The nanobody covered a patch made of a stretch of helix and the neighbouring strands on an Fe2OG dioxygenase domain-containing protein from Chlorophyta. Every structure and binding change here came from a model's assessment of each variant's interface, and none was measured.

Target sequence: MQPQDGGFSPAVRDLLYERTGVDYDSCLINFYEDGKCGMRYHVDPLYGKWTPHQAVVSLGDTRTFIFREISDYDSRWLYRVSNGDMVHMFGDCQDRLQHCIRVERRADDAGPRMSLVFKQRIRGEDGAFLLP

Starting nanobody, numbered sequentially rather than by an antibody scheme: QVQLVESGGGLVQAGGSLRLSCAASGFTLSDYNTYWYRQAPGKEREWVAAILAIEGNTRYADSVKGRFTISRDNAKNTVYLQMNSLKPEDTAVYYCNVANPFIILKRDEYWGQGTQVTVSA

Computed backbone of the complex, before any changes:
């Protein structure tokens, strides 16, 4: 599911604003059925369309989220993200760090998990999206 | 040893002012997002204000904009909430809360014990 304006509840938008200070306007969902599902190291390019702000809200079972330096793969930070936890990426995060959801050893090492990925479109001086 | 201590609450008449303090020890407040929440009896805890680690940016709930100001004194490792033009509906226990700006884990949040603010008509 691609991020879309107005595609998530006002209550979630308010909670994101309260905790991050950012008015998010887009949301997409990734689903991880079991421990053998994951997402390999990547960046989320901004494409001249997105601000650097991205919030990832975890729902369901606990998984290991890892940041690593693009310039030094041995420089890593591991976080156990559980139901309701949030990763907030901003600044030069997508230029300096990759992130992943680690694949576990066995399918039954984790149950279902969903991530809600929130993004914010760049706006011009008139308040309209800078790019479609 | 990580501690957050709120202070500055009390009884004040409507239209008055109070300044709440949240003093931290065991870590550097400016590296974290700091929030004020409040809870009136029988109600859910509600967000009041935030001062973010990034550039010290501030945010406010609509109900307090223009009346409350959040600020940070890095030398004292303390966050303040200046509350002006107080109304009876501001009566609540006020809580200080701190979270990592990159990773907001519910289990690793630090909360103070709270300080009572009572605004009489």

On the helix side, the target's Arg19 was surrounded by the binder's Asn33, Tyr35, Tyr37, Asn97, Ile104 and Glu109. Nearby, binder Trp47 lay against target Tyr17 and Glu18, and binder Arg59 against Tyr17 and Gly21. On the strand side, CDR3 ran along the target from Asp85 to His88, making backbone hydrogen bonds, with the target's Phe90 at one end. Each mutant was made from the running best and compared with it.

The first mutant was Ile104Leu, in CDR3, where the isoleucine touched the target's Arg19 and Met86 and paired backbone to backbone with Met86. Predicted binding stayed about the same, and the starting design remained the running best. Leucine kept the backbone hydrogen bond but lost the packing. An equally large hydrophobic side chain was apparently tolerated, though the contacts don't explain why the lost packing cost so little.

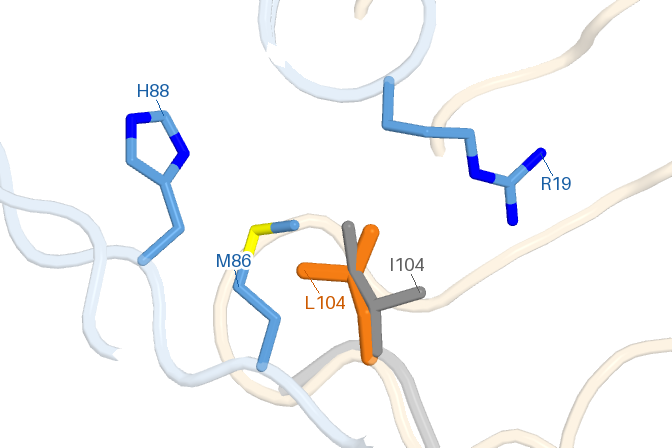
Ile104Leu beside target Arg19, Met86 and His88, with the old side chain gray, the new one orange and target residues blue. Throughout, dashed lines are the polar contacts of just the one model drawn; some don't hold up in repeat predictions, and the text doesn't count them.

Leu105Arg replaced a CDR3 leucine that rested against the target's Asp85. This mutant was predicted to outperform the running best and took its place. Arginine still lay against Asp85 and added a hydrogen bond to the backbone of target Arg80. A long, positively charged side chain probably suited this acidic spot better than a purely hydrophobic one.

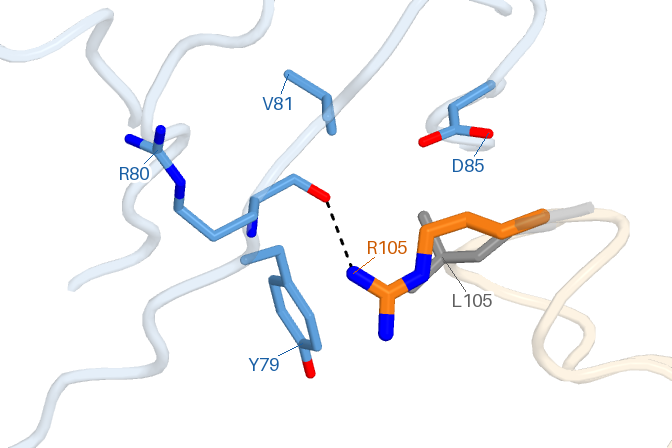
Leu105Arg with target Tyr79, Arg80, Val81 and Asp85.

Ile104Gly removed the side chain that touched target Arg19 and Met86. The substitution came out as strongly affinity-reducing in the prediction, and the model could not place the binder with confidence. Glycine offers nothing to pack and makes a backbone more flexible, so it may have loosened the stretch of CDR3 that paired with the target strand.

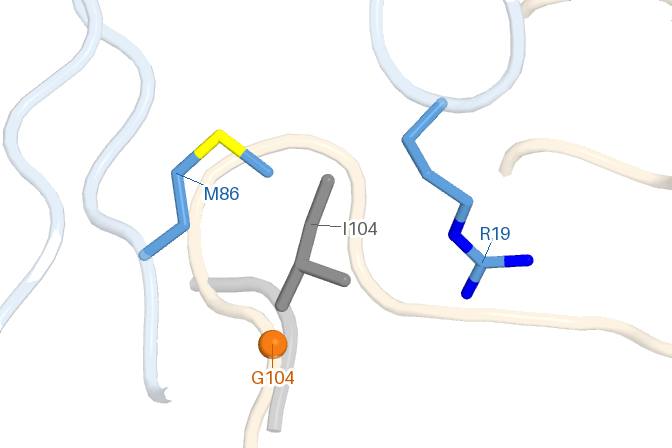
Ile104Gly laid onto the earlier design's pose, with target Arg19 and Met86.

Asn97Glu changed a CDR3 residue that hydrogen-bonded to the target's Arg19. This variant was predicted to bind far more weakly than the running best. Glutamate did form a salt bridge with Arg19, and binder Arg105 gained one with Asp85. However, binder Asn33 lost its bond to the Arg19 backbone, Leu52 came off Thr20, and Arg107 lost a bond to the Arg80 backbone. With Glu109 already pairing with Arg19, a longer, charged residue may have crowded the site and shifted the binder.

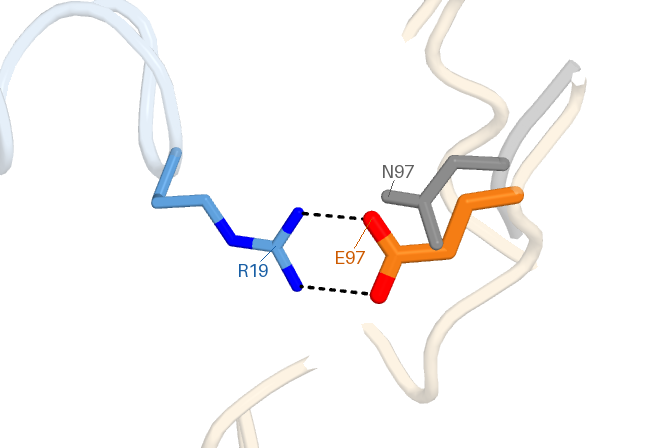
Asn97Glu with target Arg19.

Arg107Tyr altered a CDR3 arginine that, in the running best, hydrogen-bonded to the backbone of target Arg80 and formed a salt bridge with Asp85. The binder carrying it showed a loss of predicted affinity. Tyrosine made no lasting contact with the target, presumably because a neutral ring could not stand in for arginine's charged tip.

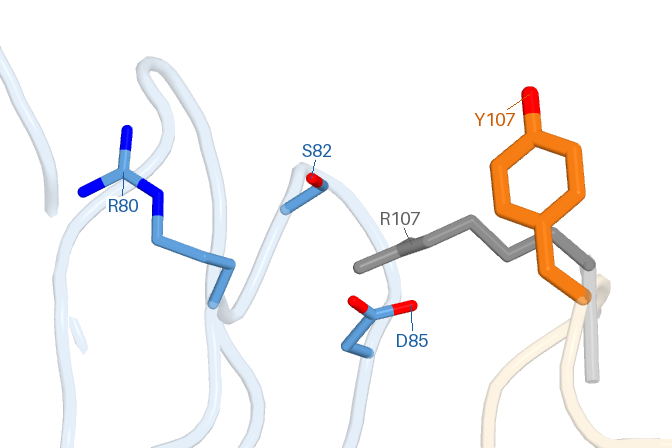
Arg107Tyr with target Arg80, Ser82 and Asp85.

Arg107Gly took the same arginine, with its links to target Arg80 and Asp85, down to bare backbone. Predicted binding went down. Glycine did not engage the target either. Since a large and a tiny replacement both fell short, the missing arginine interactions were a likelier cause than a clash from tyrosine.

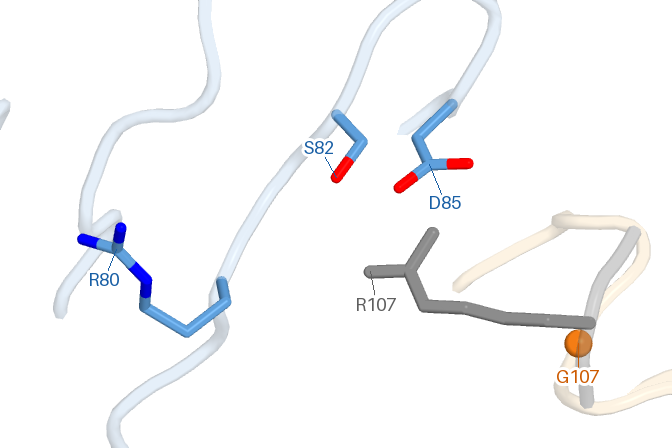
Arg107Gly with target Arg80, Ser82 and Asp85.

Pro101Ile changed the CDR3 proline whose backbone hydrogen-bonded to the target's His88. In the prediction it underperformed the running best by a wide margin. Isoleucine kept that bond and even reached target Phe90, but binder Asn33 lost its bond to the Arg19 backbone and Ile104 no longer touched Arg19. Proline's ring restricts the backbone, and it may have held the loop in a shape that served the helix and the strand at once.

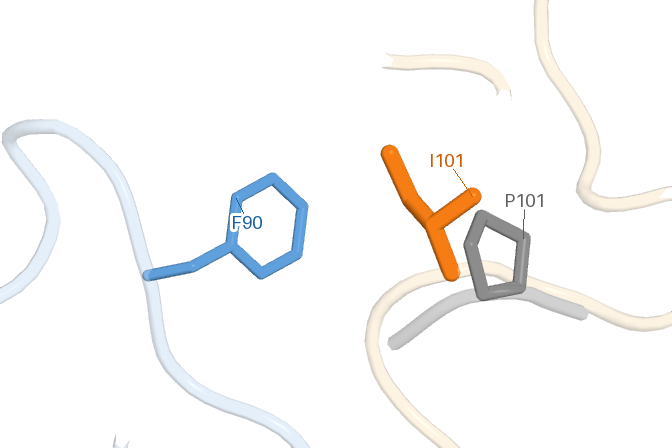
Pro101Ile with target Phe90.

Tyr35Lys replaced a CDR1 tyrosine that lay against the target's Arg19 and hydrogen-bonded to its backbone. The model rated this as sharply affinity-reducing and found no reliable binding arrangement. Lysine removed an aromatic surface and brought a positive charge next to a positive target residue, either of which could have disrupted the site.

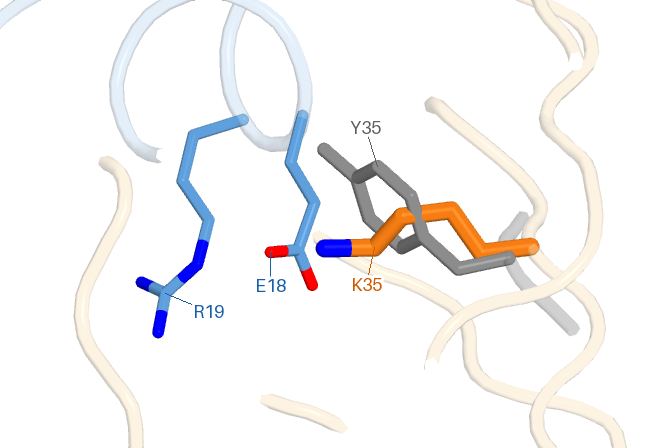
Tyr35Lys with target Glu18 and Arg19.

The next mutant combined Ile54Ser and Arg105Leu. Ile54, in CDR2, touched the target's Phe90, while Arg105 bonded to the Arg80 backbone and lay against Asp85. The variant was expected to bind more weakly than the running best. Serine only grazed Phe90, and leucine stayed against Asp85 without the Arg80 bond, although binder Lys106 regained a backbone hydrogen bond to Asp85 seen in the starting design. Undoing the earlier gain at 105 plausibly contributed, but the cost could not be divided between the substitutions.

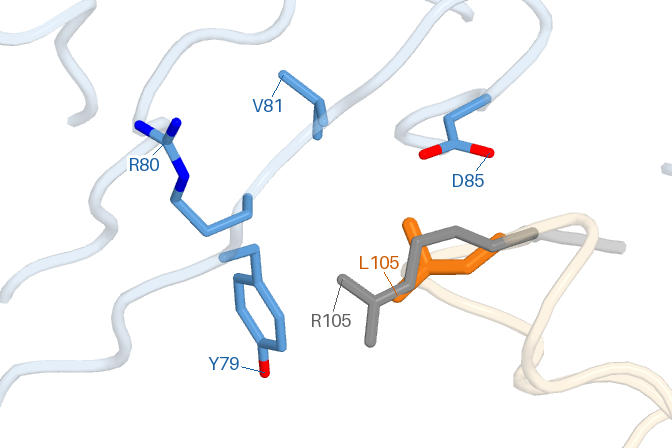
Arg105Leu with target Tyr79, Arg80, Val81 and Asp85.

Ile104Leu was then tried with Arg105 in place, again replacing the isoleucine that touched target Arg19 and Met86. This binder showed a gain in predicted affinity and became the running best. Leucine kept the backbone pairing with Met86 and this time also packed against that residue, though not against Arg19. The neighbouring arginine may have positioned the loop to suit leucine's different branching. A substitution that looked neutral in one background was therefore worth revisiting in another.

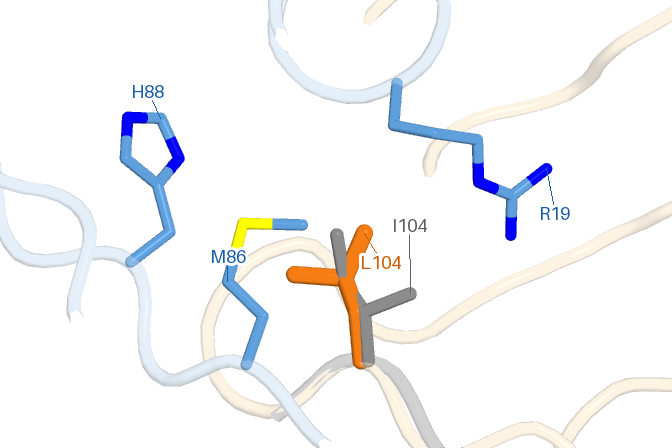
Ile104Leu with target Arg19, Met86 and His88.

Arg107Leu put a hydrophobic residue in place of the arginine that still held target Arg80 and Asp85. Computed binding dropped steeply. Leucine found no stable contact, as might be expected of a side chain that can neither donate a hydrogen bond nor pair with an acid. The contacts don't show why the drop was larger than with tyrosine or glycine.

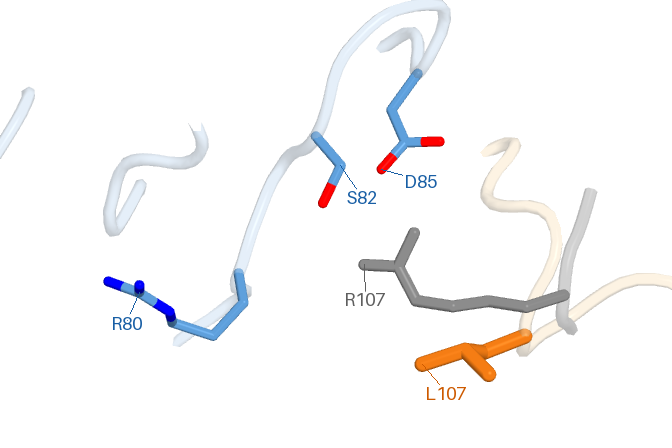
Arg107Leu with target Arg80, Ser82 and Asp85.

Arg107Ser offered a small polar residue at that same position facing target Arg80 and Asp85. It was predicted to underperform the running best. Serine made no persistent contact, so polarity alone did not seem to be enough. Taken together, the replacements suggested a need for arginine's reach and positive charge.

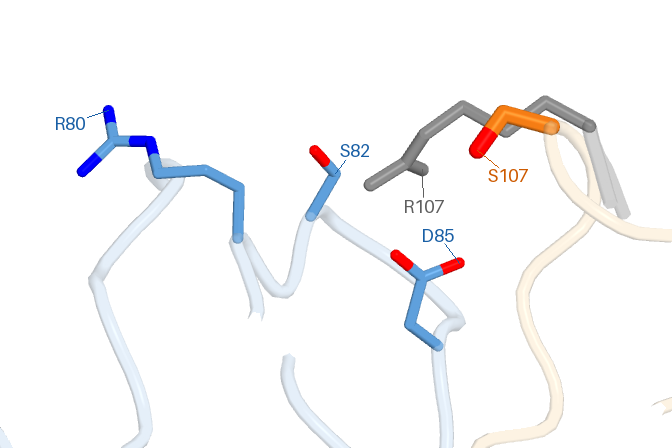
Arg107Ser with target Arg80, Ser82 and Asp85.

Tyr35Lys was retested in the binder now carrying Leu104 and Arg105, where the tyrosine still touched target Arg19 and bonded to its backbone. It was predicted to be strongly affinity-reducing. Once more the model gave no trustworthy placement, suggesting that the improved CDR3 could not make up for lysine beside Arg19.

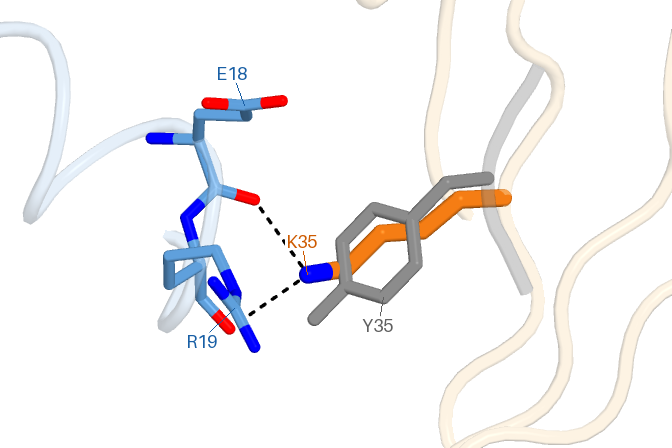
Tyr35Lys with target Glu18 and Arg19.

Pro101His returned to the proline whose backbone bonded to target His88. Against the running best, this variant was modelled as binding much more weakly, and its position on the target was uncertain. Histidine and isoleucine differ chemically, but both are bulkier than proline and lack its backbone constraint, so either loop shape or crowding could account for both results.

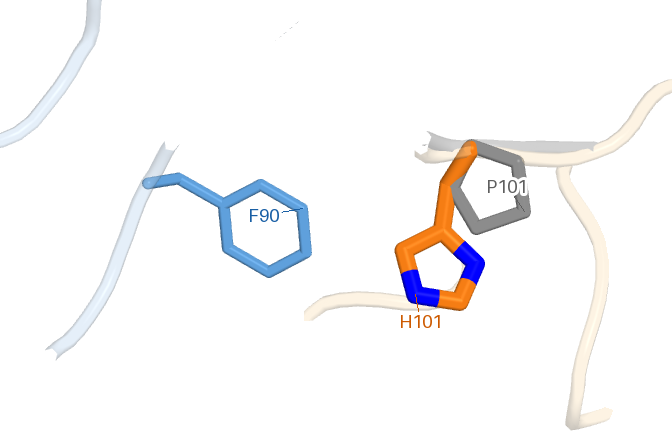
Pro101His with target Phe90.

Ala53Gly and Phe102Val came together. Ala53, in CDR2, had no regular contact with the target, while Phe102, in CDR3, touched target Phe90 and paired backbone to backbone with His88. The binder carrying both showed higher predicted affinity and became the running best. Gly53 stayed off the target, and Val102 kept the His88 bond while touching Phe67 as well as Phe90. Binder Leu52 and Ile54 lost their contacts with Thr20 and Phe90, respectively. Compact, strand-favoring valine may have fitted the aromatic patch better, or glycine may have let CDR2 relax, but neither was tested alone.

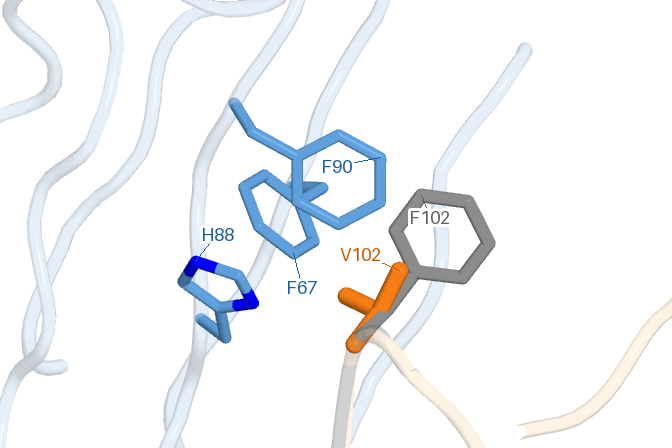
Phe102Val with target Phe67, His88 and Phe90.

Glu109Tyr replaced the CDR3 glutamate that formed a salt bridge with the target's Arg19. Predicted binding fell a long way, and the substitution was not kept. Tyrosine made no sustained contact with the target, which probably left the largely enclosed arginine without its charge partner.

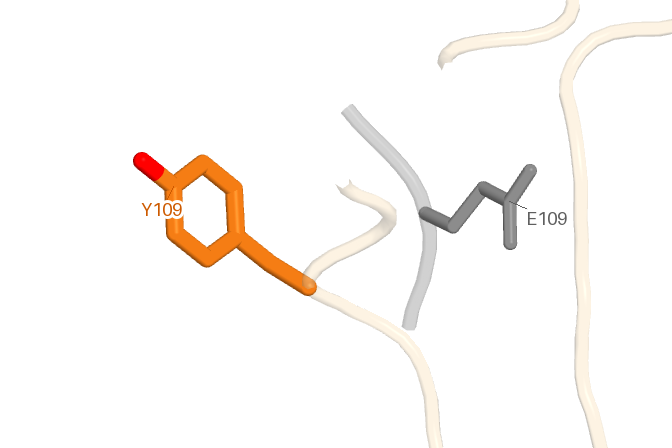
Glu109Tyr, with the old binder laid onto the new pose and no target residue close enough to be drawn.

The best design overall carried Ala53Gly, Phe102Val, Ile104Leu and Leu105Arg. It was predicted to bind far better than the starting nanobody, with a confidently modelled interface.

Final sequence: QVQLVESGGGLVQAGGSLRLSCAASGFTLSDYNTYWYRQAPGKEREWVAAILGIEGNTRYADSVKGRFTISRDNAKNTVYLQMNSLKPEDTAVYYCNVANPVILRKRDEYWGQGTQVTVSA

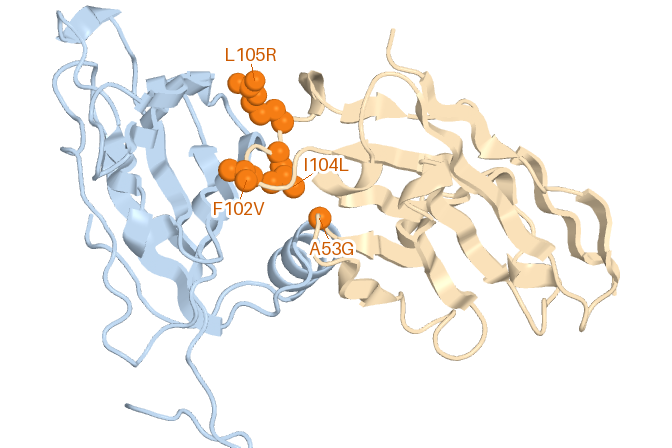
The whole final complex, with the target pale blue, the binder pale orange and the side chains that differ from the start as orange spheres.

Around the target's Arg19, the predictions favored aromatic Tyr35, neutral Asn97 and acidic Glu109 on the binder. Asn33 and Tyr37 also bonded there, and Trp47 and Arg59 covered the adjoining surface, but none of these was varied.

Along the target's Met86 to His88, they favored a CDR3 that kept its backbone pairing, with proline at 101 and hydrophobic side chains after it. These were valine at 102 against Phe67 and Phe90 (tested only alongside Gly53), the unvaried Ile103 against Tyr79 and Val87, and leucine at 104 against Met86 once Arg105 was present. Near the target's Asp85 and the Arg80 backbone, they favored long, positive hydrogen-bond donors, with arginine at both 105 and 107.

The things to avoid, by these predictions, were lysine at 35, an extra acid at 97, replacing the proline at 101, glycine at 104, and removing the charge at 107 or 109. A new salt bridge or hydrophobic contact was no reason to keep a substitution that also loosened the binder's hold around Arg19.